# Side-chain changes in a minibinder against an archaeal TrmB protein

The starting design was a helical, 65-residue minibinder set against the helices and adjoining strands of an archaeal transcription regulator TrmB N-terminal domain-containing protein. All structures and effects of changes were inferred from computational predictions, not measured.

Target: MEGEERRKEDLPGEKESKAEEKVETIPIGSPLHVSPSLKSLLRCFYGLNQLEVEIFMYLLKNGPKKVKVLAQKFDRDYSVVYRALKTLCELGIVEKKSQREGIGRPYHLYKTIEEHLLKDKLNEIAKTWQERVHEVLHNIQ

Starting binder: MSELEEIEKLAARHGVKPGSEAYELYEEIKKYYEAIEAGEVSDDEAEEMVDKMDEIIKKIKALLQ

Structure prediction before any mutation:
């Protein structure tokens, strides 16, 4: 989060021709100085490799895609992209949608799960992590 | 491609020769890979072929252990 609103509080008493140097308004020592991103959460929580994260982010922004379209976009072999998509499906954050138009052969589109479901899954993982940290800290001896 | 190269390197380290079962399985993977990358198959066929390639790779690794 940002925490910000005003947090920019100033304490008078300093000479301020350089008032922009209010170092006391900077949160201290927090990992939140290195803001998490969705990419970093996905890599941390799901163990995704770089290609898997990039494919996921692309699908999230651009909607459902065929394997061949993704392979062309990322300049990678079809098999490599298909395996990445399989991993994302096994993790439950991407879905395969089978389509058939008329009598033609079926084709497959890959899409992310709905945004609220993604948020729910990530929040549950974060909550589990917090509980594990609490257990570790409680058992320090 | 890098996966195909990995299997080639593994086969070379184990001395796999033409005519062996592992060599024939590798040639089958190569044919699937080439057909997919040449665009000779439909999307659903390509996905099925990659799944078959993965099964064959497991067999090769089991033969070479």
């Amino acid at each position: 989060m940002e925490g910000e609103e005003r947090r920019k509080e100033d304490l008078p008493g300093e000479k301020e021709s350089k008032a922009e140097e209010k170092v006391e308004t900077i949160p201290i020592g927090s990992p939140l100085h290195v803001s998490p991103s969705l990419k970093s959460l996905l890599r941390c929580f799901y163990g995704l490799n770089q290609l898997e994260v990039e494919i996921f982010m692309y699908l999230l922004k651009n909607g459902p895609k065929k394997v061949k379209v993704l392979a062309q976009k990322f300049d990678r072999d079809y098999s490599v992209v298909y395996r990445a998509l399989k991993t994302l499906c096994e993790l439950g954050i991407v879905e395969k949608k089978s389509q058939r138009e008329g009598i033609g052969r079926p084709y497959h589109l890959y899409k992310t799960i709905e945004e609220h479901l993604l948020k729910d899954k990530l929040n549950e993982i974060a909550k589990t992590w917090q509980e594990r940290v609490h257990e570790v800290l409680h058992n320090i001896q | 491609m890098s996966e195909l190269e990995e299997i080639e390197k593994l086969a070379a380290r184990h001395g796999v020769k033409p005519g062996s079962e592992a060599y024939e399985l590798y040639e089958e993977i190569k044919k699937y890979y080439e057909a997919i990358e040449a665009g000779e198959v439909s999307d659903d066929e390509a996905e099925e072929m990659v799944d078959k390639m993965d099964e064959i790779i497991k067999k090769i690794k089991a033969l070479l252990q």

Residues numbered above 65 are the target's, and lower numbers are the binder's unless stated otherwise. The binder's helix 2 met target Asp77 and Tyr78, helix 3 ran along Tyr82, Arg83 and Lys86, and Glu3 in helix 1 paired with Arg83.

## The central contacts and their flanks

The first mutant changed tyrosine 33 to arginine, glutamate 47 to glutamine and aspartate 51 to tryptophan, and was predicted to bind far worse. The original residues had hydrogen-bonded to target Asp77, Tyr110 and Tyr82, respectively. The mutant could not be placed reliably, so losing the acids' salt bridges to Lys96 and Lys86 is only a possible cause.

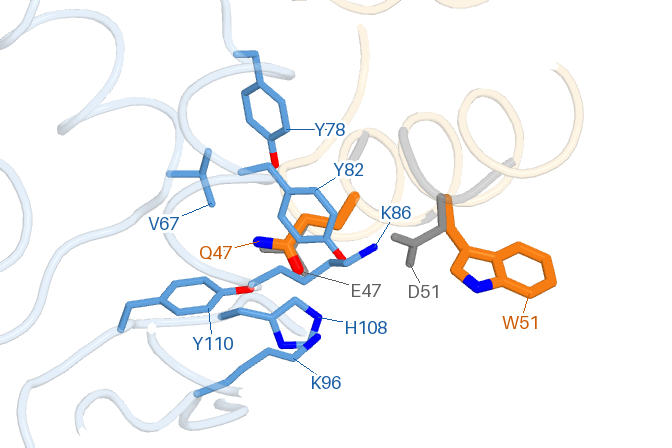
Glutamate 47 to glutamine and aspartate 51 to tryptophan, overlaid on the earlier pose near target Tyr82 and Lys86, with old side chains gray, new ones orange and target residues blue. Dashes in these pictures mark polar contacts in a single prediction; the discussion ignores those that don't recur across predictions.

Upon changing leucine 10 to tyrosine in helix 1, predicted binding improved, and the change was kept. Neither residue touched the target consistently, so contacts did not explain the gain.

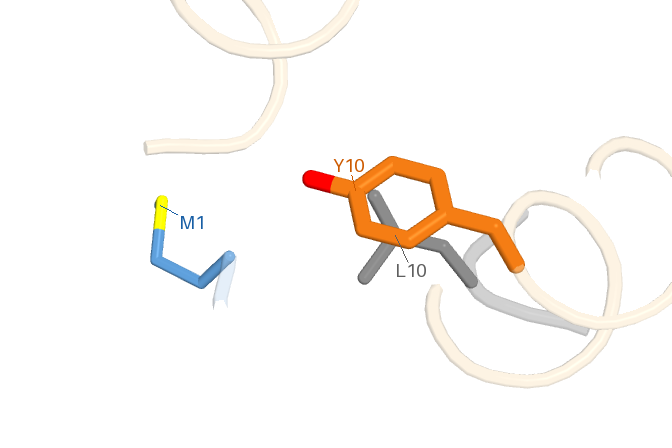
Leucine 10 to tyrosine, overlaid on the new pose with target Met1.

Changing isoleucine 7 to methionine and serine 42 to aspartate was expected to strengthen the complex, and both were carried forward. Position 7 made no steady contact, while loop residue 42 stayed against target Arg105, where an acid plausibly suited the positive charge. The binder also shifted, bringing Asp43 against His108, but neither change was tested alone.

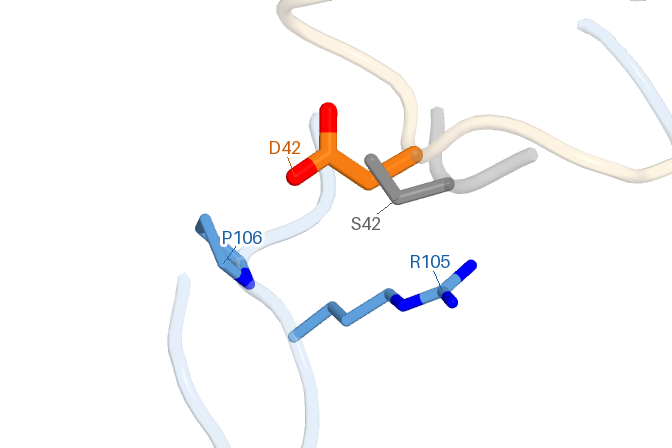
Serine 42 to aspartate, with target Arg105 and Pro106.

## Around target Asp77 and Tyr78

Taken together, lysine 9 to arginine, tyrosine 33 to glutamate and aspartate 51 to leucine strongly disfavored modelled binding. Position 9 lay outside the interface. In a shifted pose, Glu33 found new hydrogen bonds but put negative charge beside target Asp77, and Leu51 gave up the polar bonds to Tyr82 and Lys86. Either could have hurt.

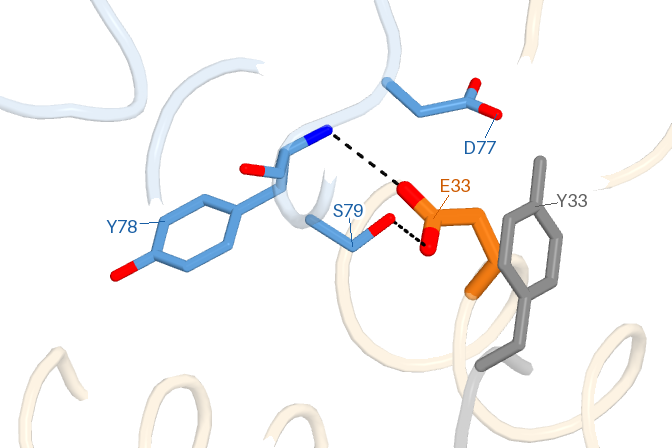
Tyrosine 33 to glutamate, with target Asp77, Tyr78 and Ser79.

Modelling lysine 9 to glutamate, glutamate 37 to tryptophan and aspartate 43 to asparagine suggested much poorer binding. Position 9 again made no steady contact. Trp37 lost the hydrogen bond to target Tyr78's backbone, and residue 43 moved from Tyr107 and His108 to Tyr78 as the binder shifted.

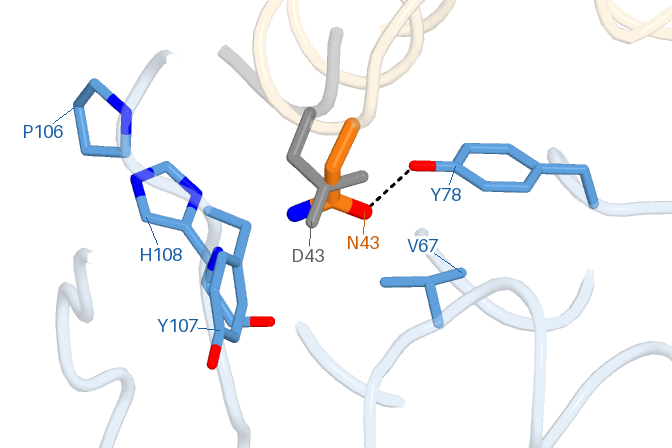
Aspartate 43 to asparagine, with target Tyr78, Tyr107 and His108.

Given only isoleucine 36 to phenylalanine in helix 2, the binder was predicted to bind far worse. The ring still met target Tyr78, but the pose moved and neighboring Tyr33 and Glu37 lost their hydrogen bonds. The extra bulk probably unseated the helix.

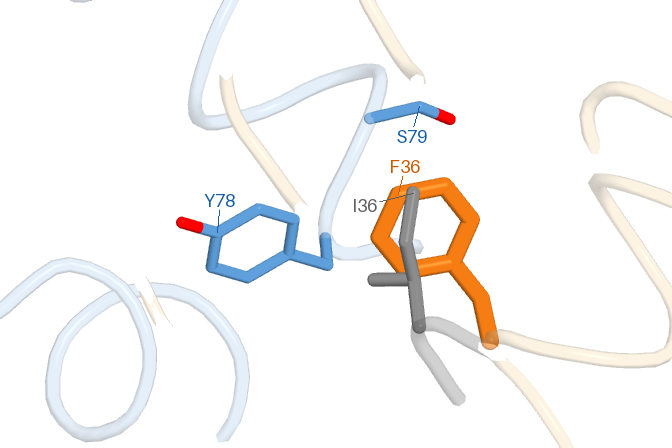
Isoleucine 36 to phenylalanine, with target Tyr78 and Ser79.

Upon changing isoleucine 36 to leucine, valine 50 to alanine and aspartate 54 to glutamate, computed binding fell sharply. Residue 36 slid from target Tyr78 to Ser79, Ala50 offered less nonpolar surface, and Glu54 lacked the salt bridges to Arg83 and Lys86. Even conservative changes alter shape and reach, which may explain the displaced pose.

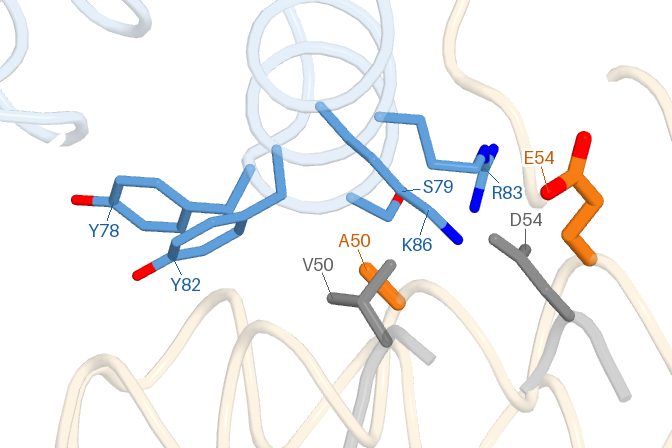
Valine 50 to alanine and aspartate 54 to glutamate, with target Tyr82, Arg83 and Lys86.

## Helix 3 and the preceding loop

Serine 2 to threonine, aspartate 44 to leucine and aspartate 51 to glutamate were together expected to strengthen the complex, and joined the best design so far. Residue 2 still only grazed target Asp77, and Glu51 preserved the bonds to Tyr82 and Lys86. Leu44 replaced a hydrogen bond to His108 with nonpolar contact, while Asp43 gained a salt bridge to Lys66. No single change could be credited.

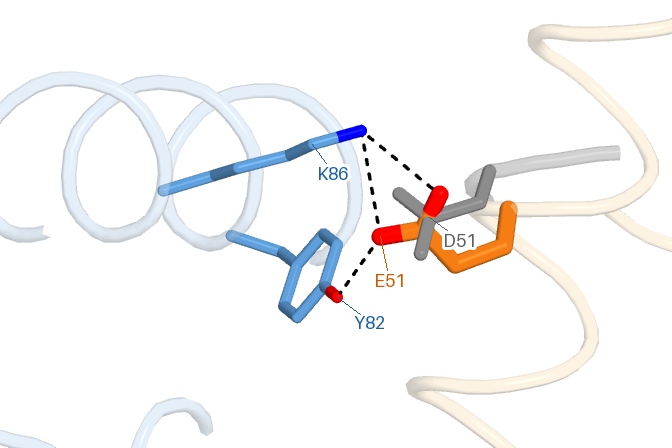
Aspartate 51 to glutamate, with target Tyr82 and Lys86.

On its own, glutamate 47 to arginine strongly disfavored predicted binding. Arginine still reached target Tyr82 and His108, but lost the hydrogen bond to Tyr110 and brought positive charge near Lys96. This site apparently preferred an acidic hydrogen-bond acceptor.

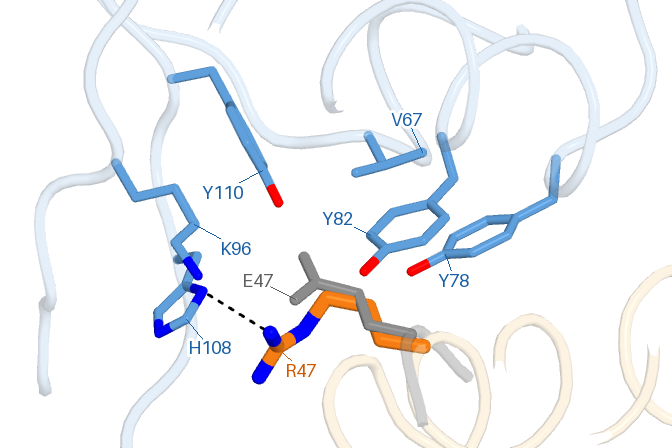
Glutamate 47 to arginine, with target Lys96, His108 and Tyr110.

Modelling isoleucine 36 to tryptophan, alanine 46 to tyrosine and lysine 61 to histidine suggested much poorer binding. No dependable placement emerged. Lys61 had made no steady contact, but Ile36 and Ala46 had both rested against target Tyr78, where large rings may not have fitted.

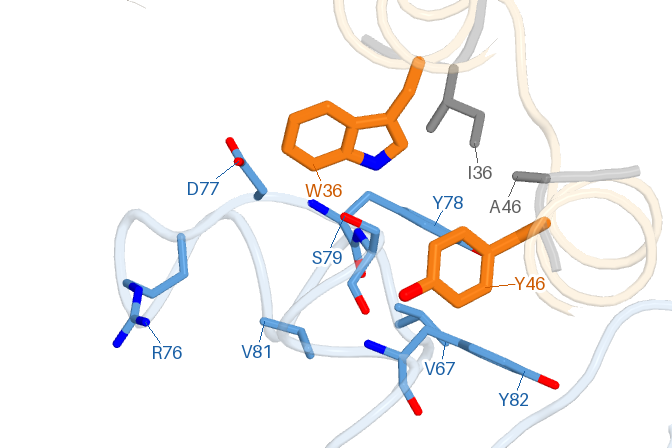
Isoleucine 36 to tryptophan and alanine 46 to tyrosine, overlaid on the earlier pose around target Tyr78.

Given glutamate 6 to arginine, isoleucine 29 to phenylalanine and aspartate 42 to tyrosine, the binder was predicted to bind better, and all three were kept. None of the new residues touched the target steadily, and Asp42's salt bridge to Arg105 disappeared. Any benefit was probably indirect, as Glu3 settled against target Asp77 and Val80, and Glu47 against Val67.

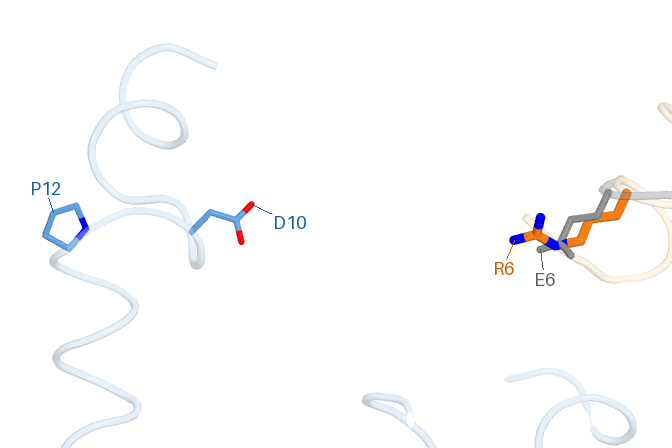
Glutamate 6 to arginine, with the target's Asp10 and Pro12.

Upon changing glutamate 45 to tyrosine, glutamate 47 to methionine and glutamate 51 to leucine, predicted binding dropped far below the best design so far. Helix 3 lost salt bridges to target Arg105 and Lys86 and hydrogen bonds to Tyr82, His108 and Tyr110. New nonpolar contacts in a shifted pose apparently did not compensate.

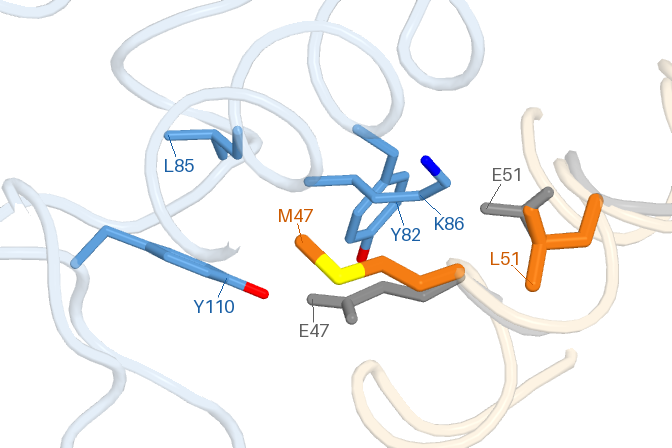
Glutamate 47 to methionine and glutamate 51 to leucine, overlaid on the new pose with target Tyr82, Leu85 and Lys86.

## The binder's N-terminus and the central patch

Glutamate 3 to aspartate was expected to leave binding about the same, and was not kept. The shorter acid lost contact with target Val80 and gained a hydrogen bond to Ser79. It retained the Arg83 salt bridge, suggesting that charge mattered more than length here.

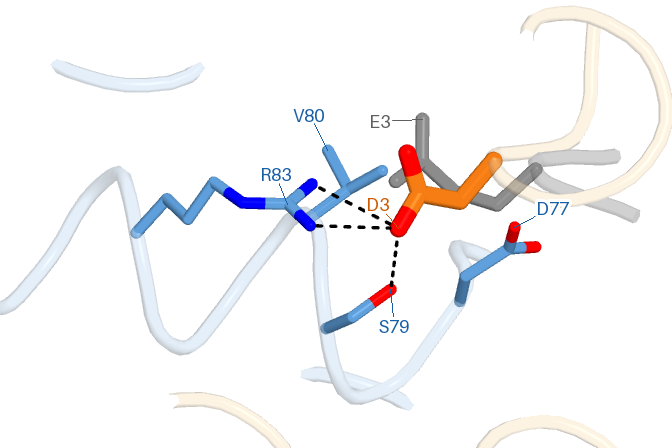
Glutamate 3 to aspartate, with target Ser79, Val80 and Arg83.

Taken together, isoleucine 36 to methionine and glutamate 37 to asparagine strongly disfavored computed binding. Met36 still touched target Tyr78, but Asn37 lost the bond to its backbone. That bond may have outweighed Glu37's repulsion from Asp77, although methionine could also have been responsible.

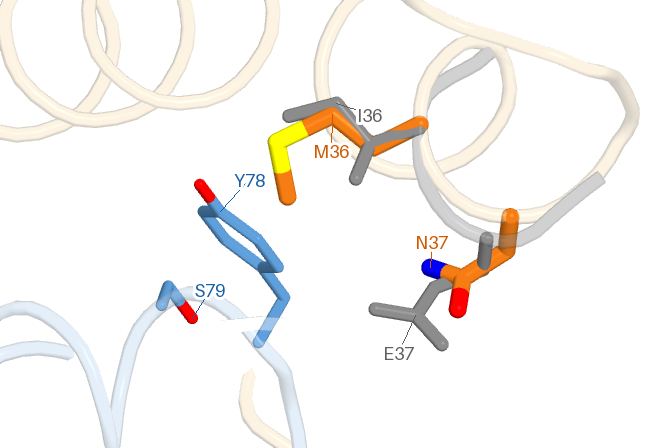
Isoleucine 36 to methionine and glutamate 37 to asparagine, overlaid on the new pose with target Tyr78 and Ser79.

Modelling glutamate 3 to lysine suggested far poorer binding. Its backbone hydrogen bond to target Asp77 survived, but the Arg83 salt bridge became a meeting of like charges. Alongside the aspartate mutant, this pointed to a preference for negative charge.

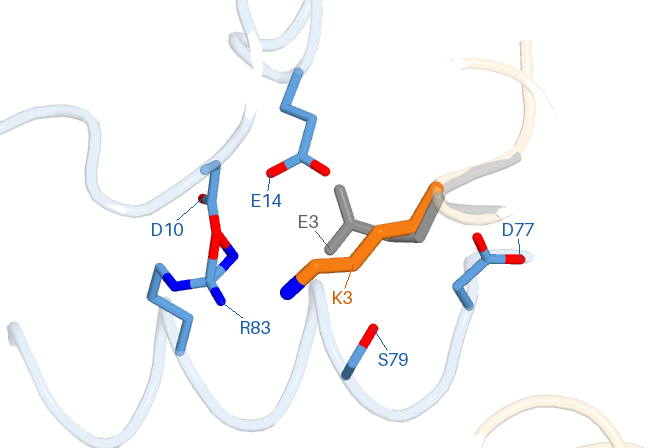
Glutamate 3 to lysine, overlaid on the new pose with target Asp77 and Arg83.

Given tyrosine 33 to glycine, alanine 46 to threonine and glutamate 47 to aspartate, the binder was predicted to bind much worse. Thr46 stayed against target Tyr78, but Gly33 lost Asp77, and the shorter Asp47 no longer reached Tyr110 or Val67. Either loss could have mattered.

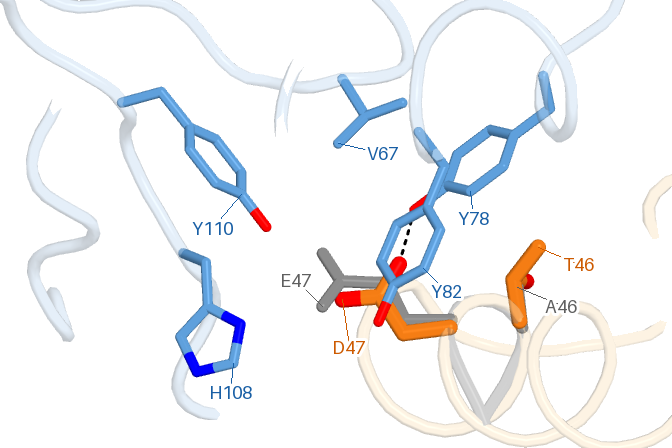
Glutamate 47 to aspartate and alanine 46 to threonine, overlaid on the new pose with target Tyr78, His108 and Tyr110.

Upon changing threonine 2 to lysine, glutamate 47 to methionine and aspartate 54 to glutamine, modelled binding weakened greatly. Lys2 gained a salt bridge to target Asp77, but Gln54 lost the one to Arg83. As before, Met47 gave up the hydrogen bonds to His108 and Tyr110, and the pose moved.

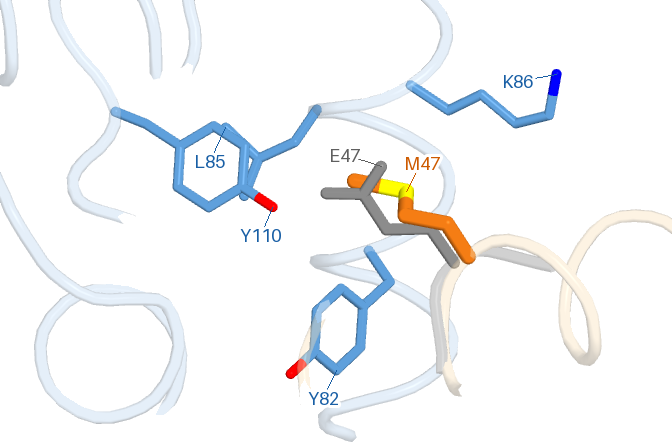
Glutamate 47 to methionine, overlaid on the new pose with target Tyr82, Leu85 and Tyr110.

## The whole interface

The best design overall was the mutant that added Arg6, Phe29 and Tyr42 to the retained Thr2, Met7, Tyr10, Leu44 and Glu51. It had a confidently modelled interface and was predicted to bind far better than the start.

Final binder: MTELERMEKYAARHGVKPGSEAYELYEEFKKYYEAIEAGEVYDLEAEEMVEKMDEIIKKIKALLQ

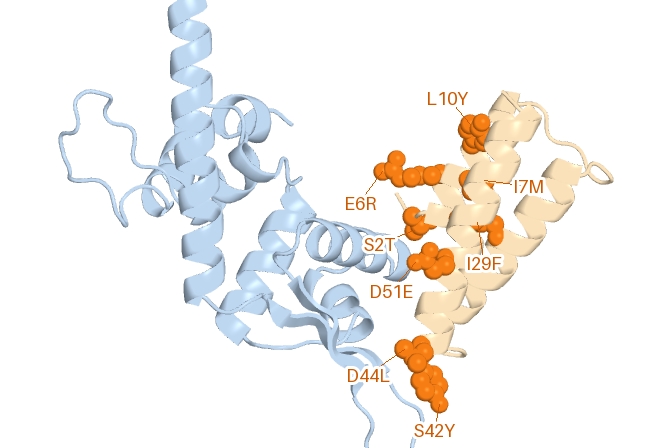
The final complex, with the target pale blue, the binder pale orange and side chains differing from the start as orange spheres.

The predictions favor acids facing this target's basic and hydrogen-bonding groups. Single changes most clearly support glutamate at 47, reaching His108 and Tyr110, and either acid at 3, facing Arg83. Combined changes suggest keeping an acid at 51 for Tyr82 and Lys86, and aspartate at 54 for Arg83.

Around target Asp77 and Tyr78, they favor isoleucine at 36 and, less certainly, compact Ala46 and Val50 with hydrogen bonds from Tyr33 and Glu37. They disfavor large rings at 36, positive charge at 3 or 47, and trading helix 3's central acids for nonpolar residues. Every predicted gain preserved that central chemistry while changing residues around it.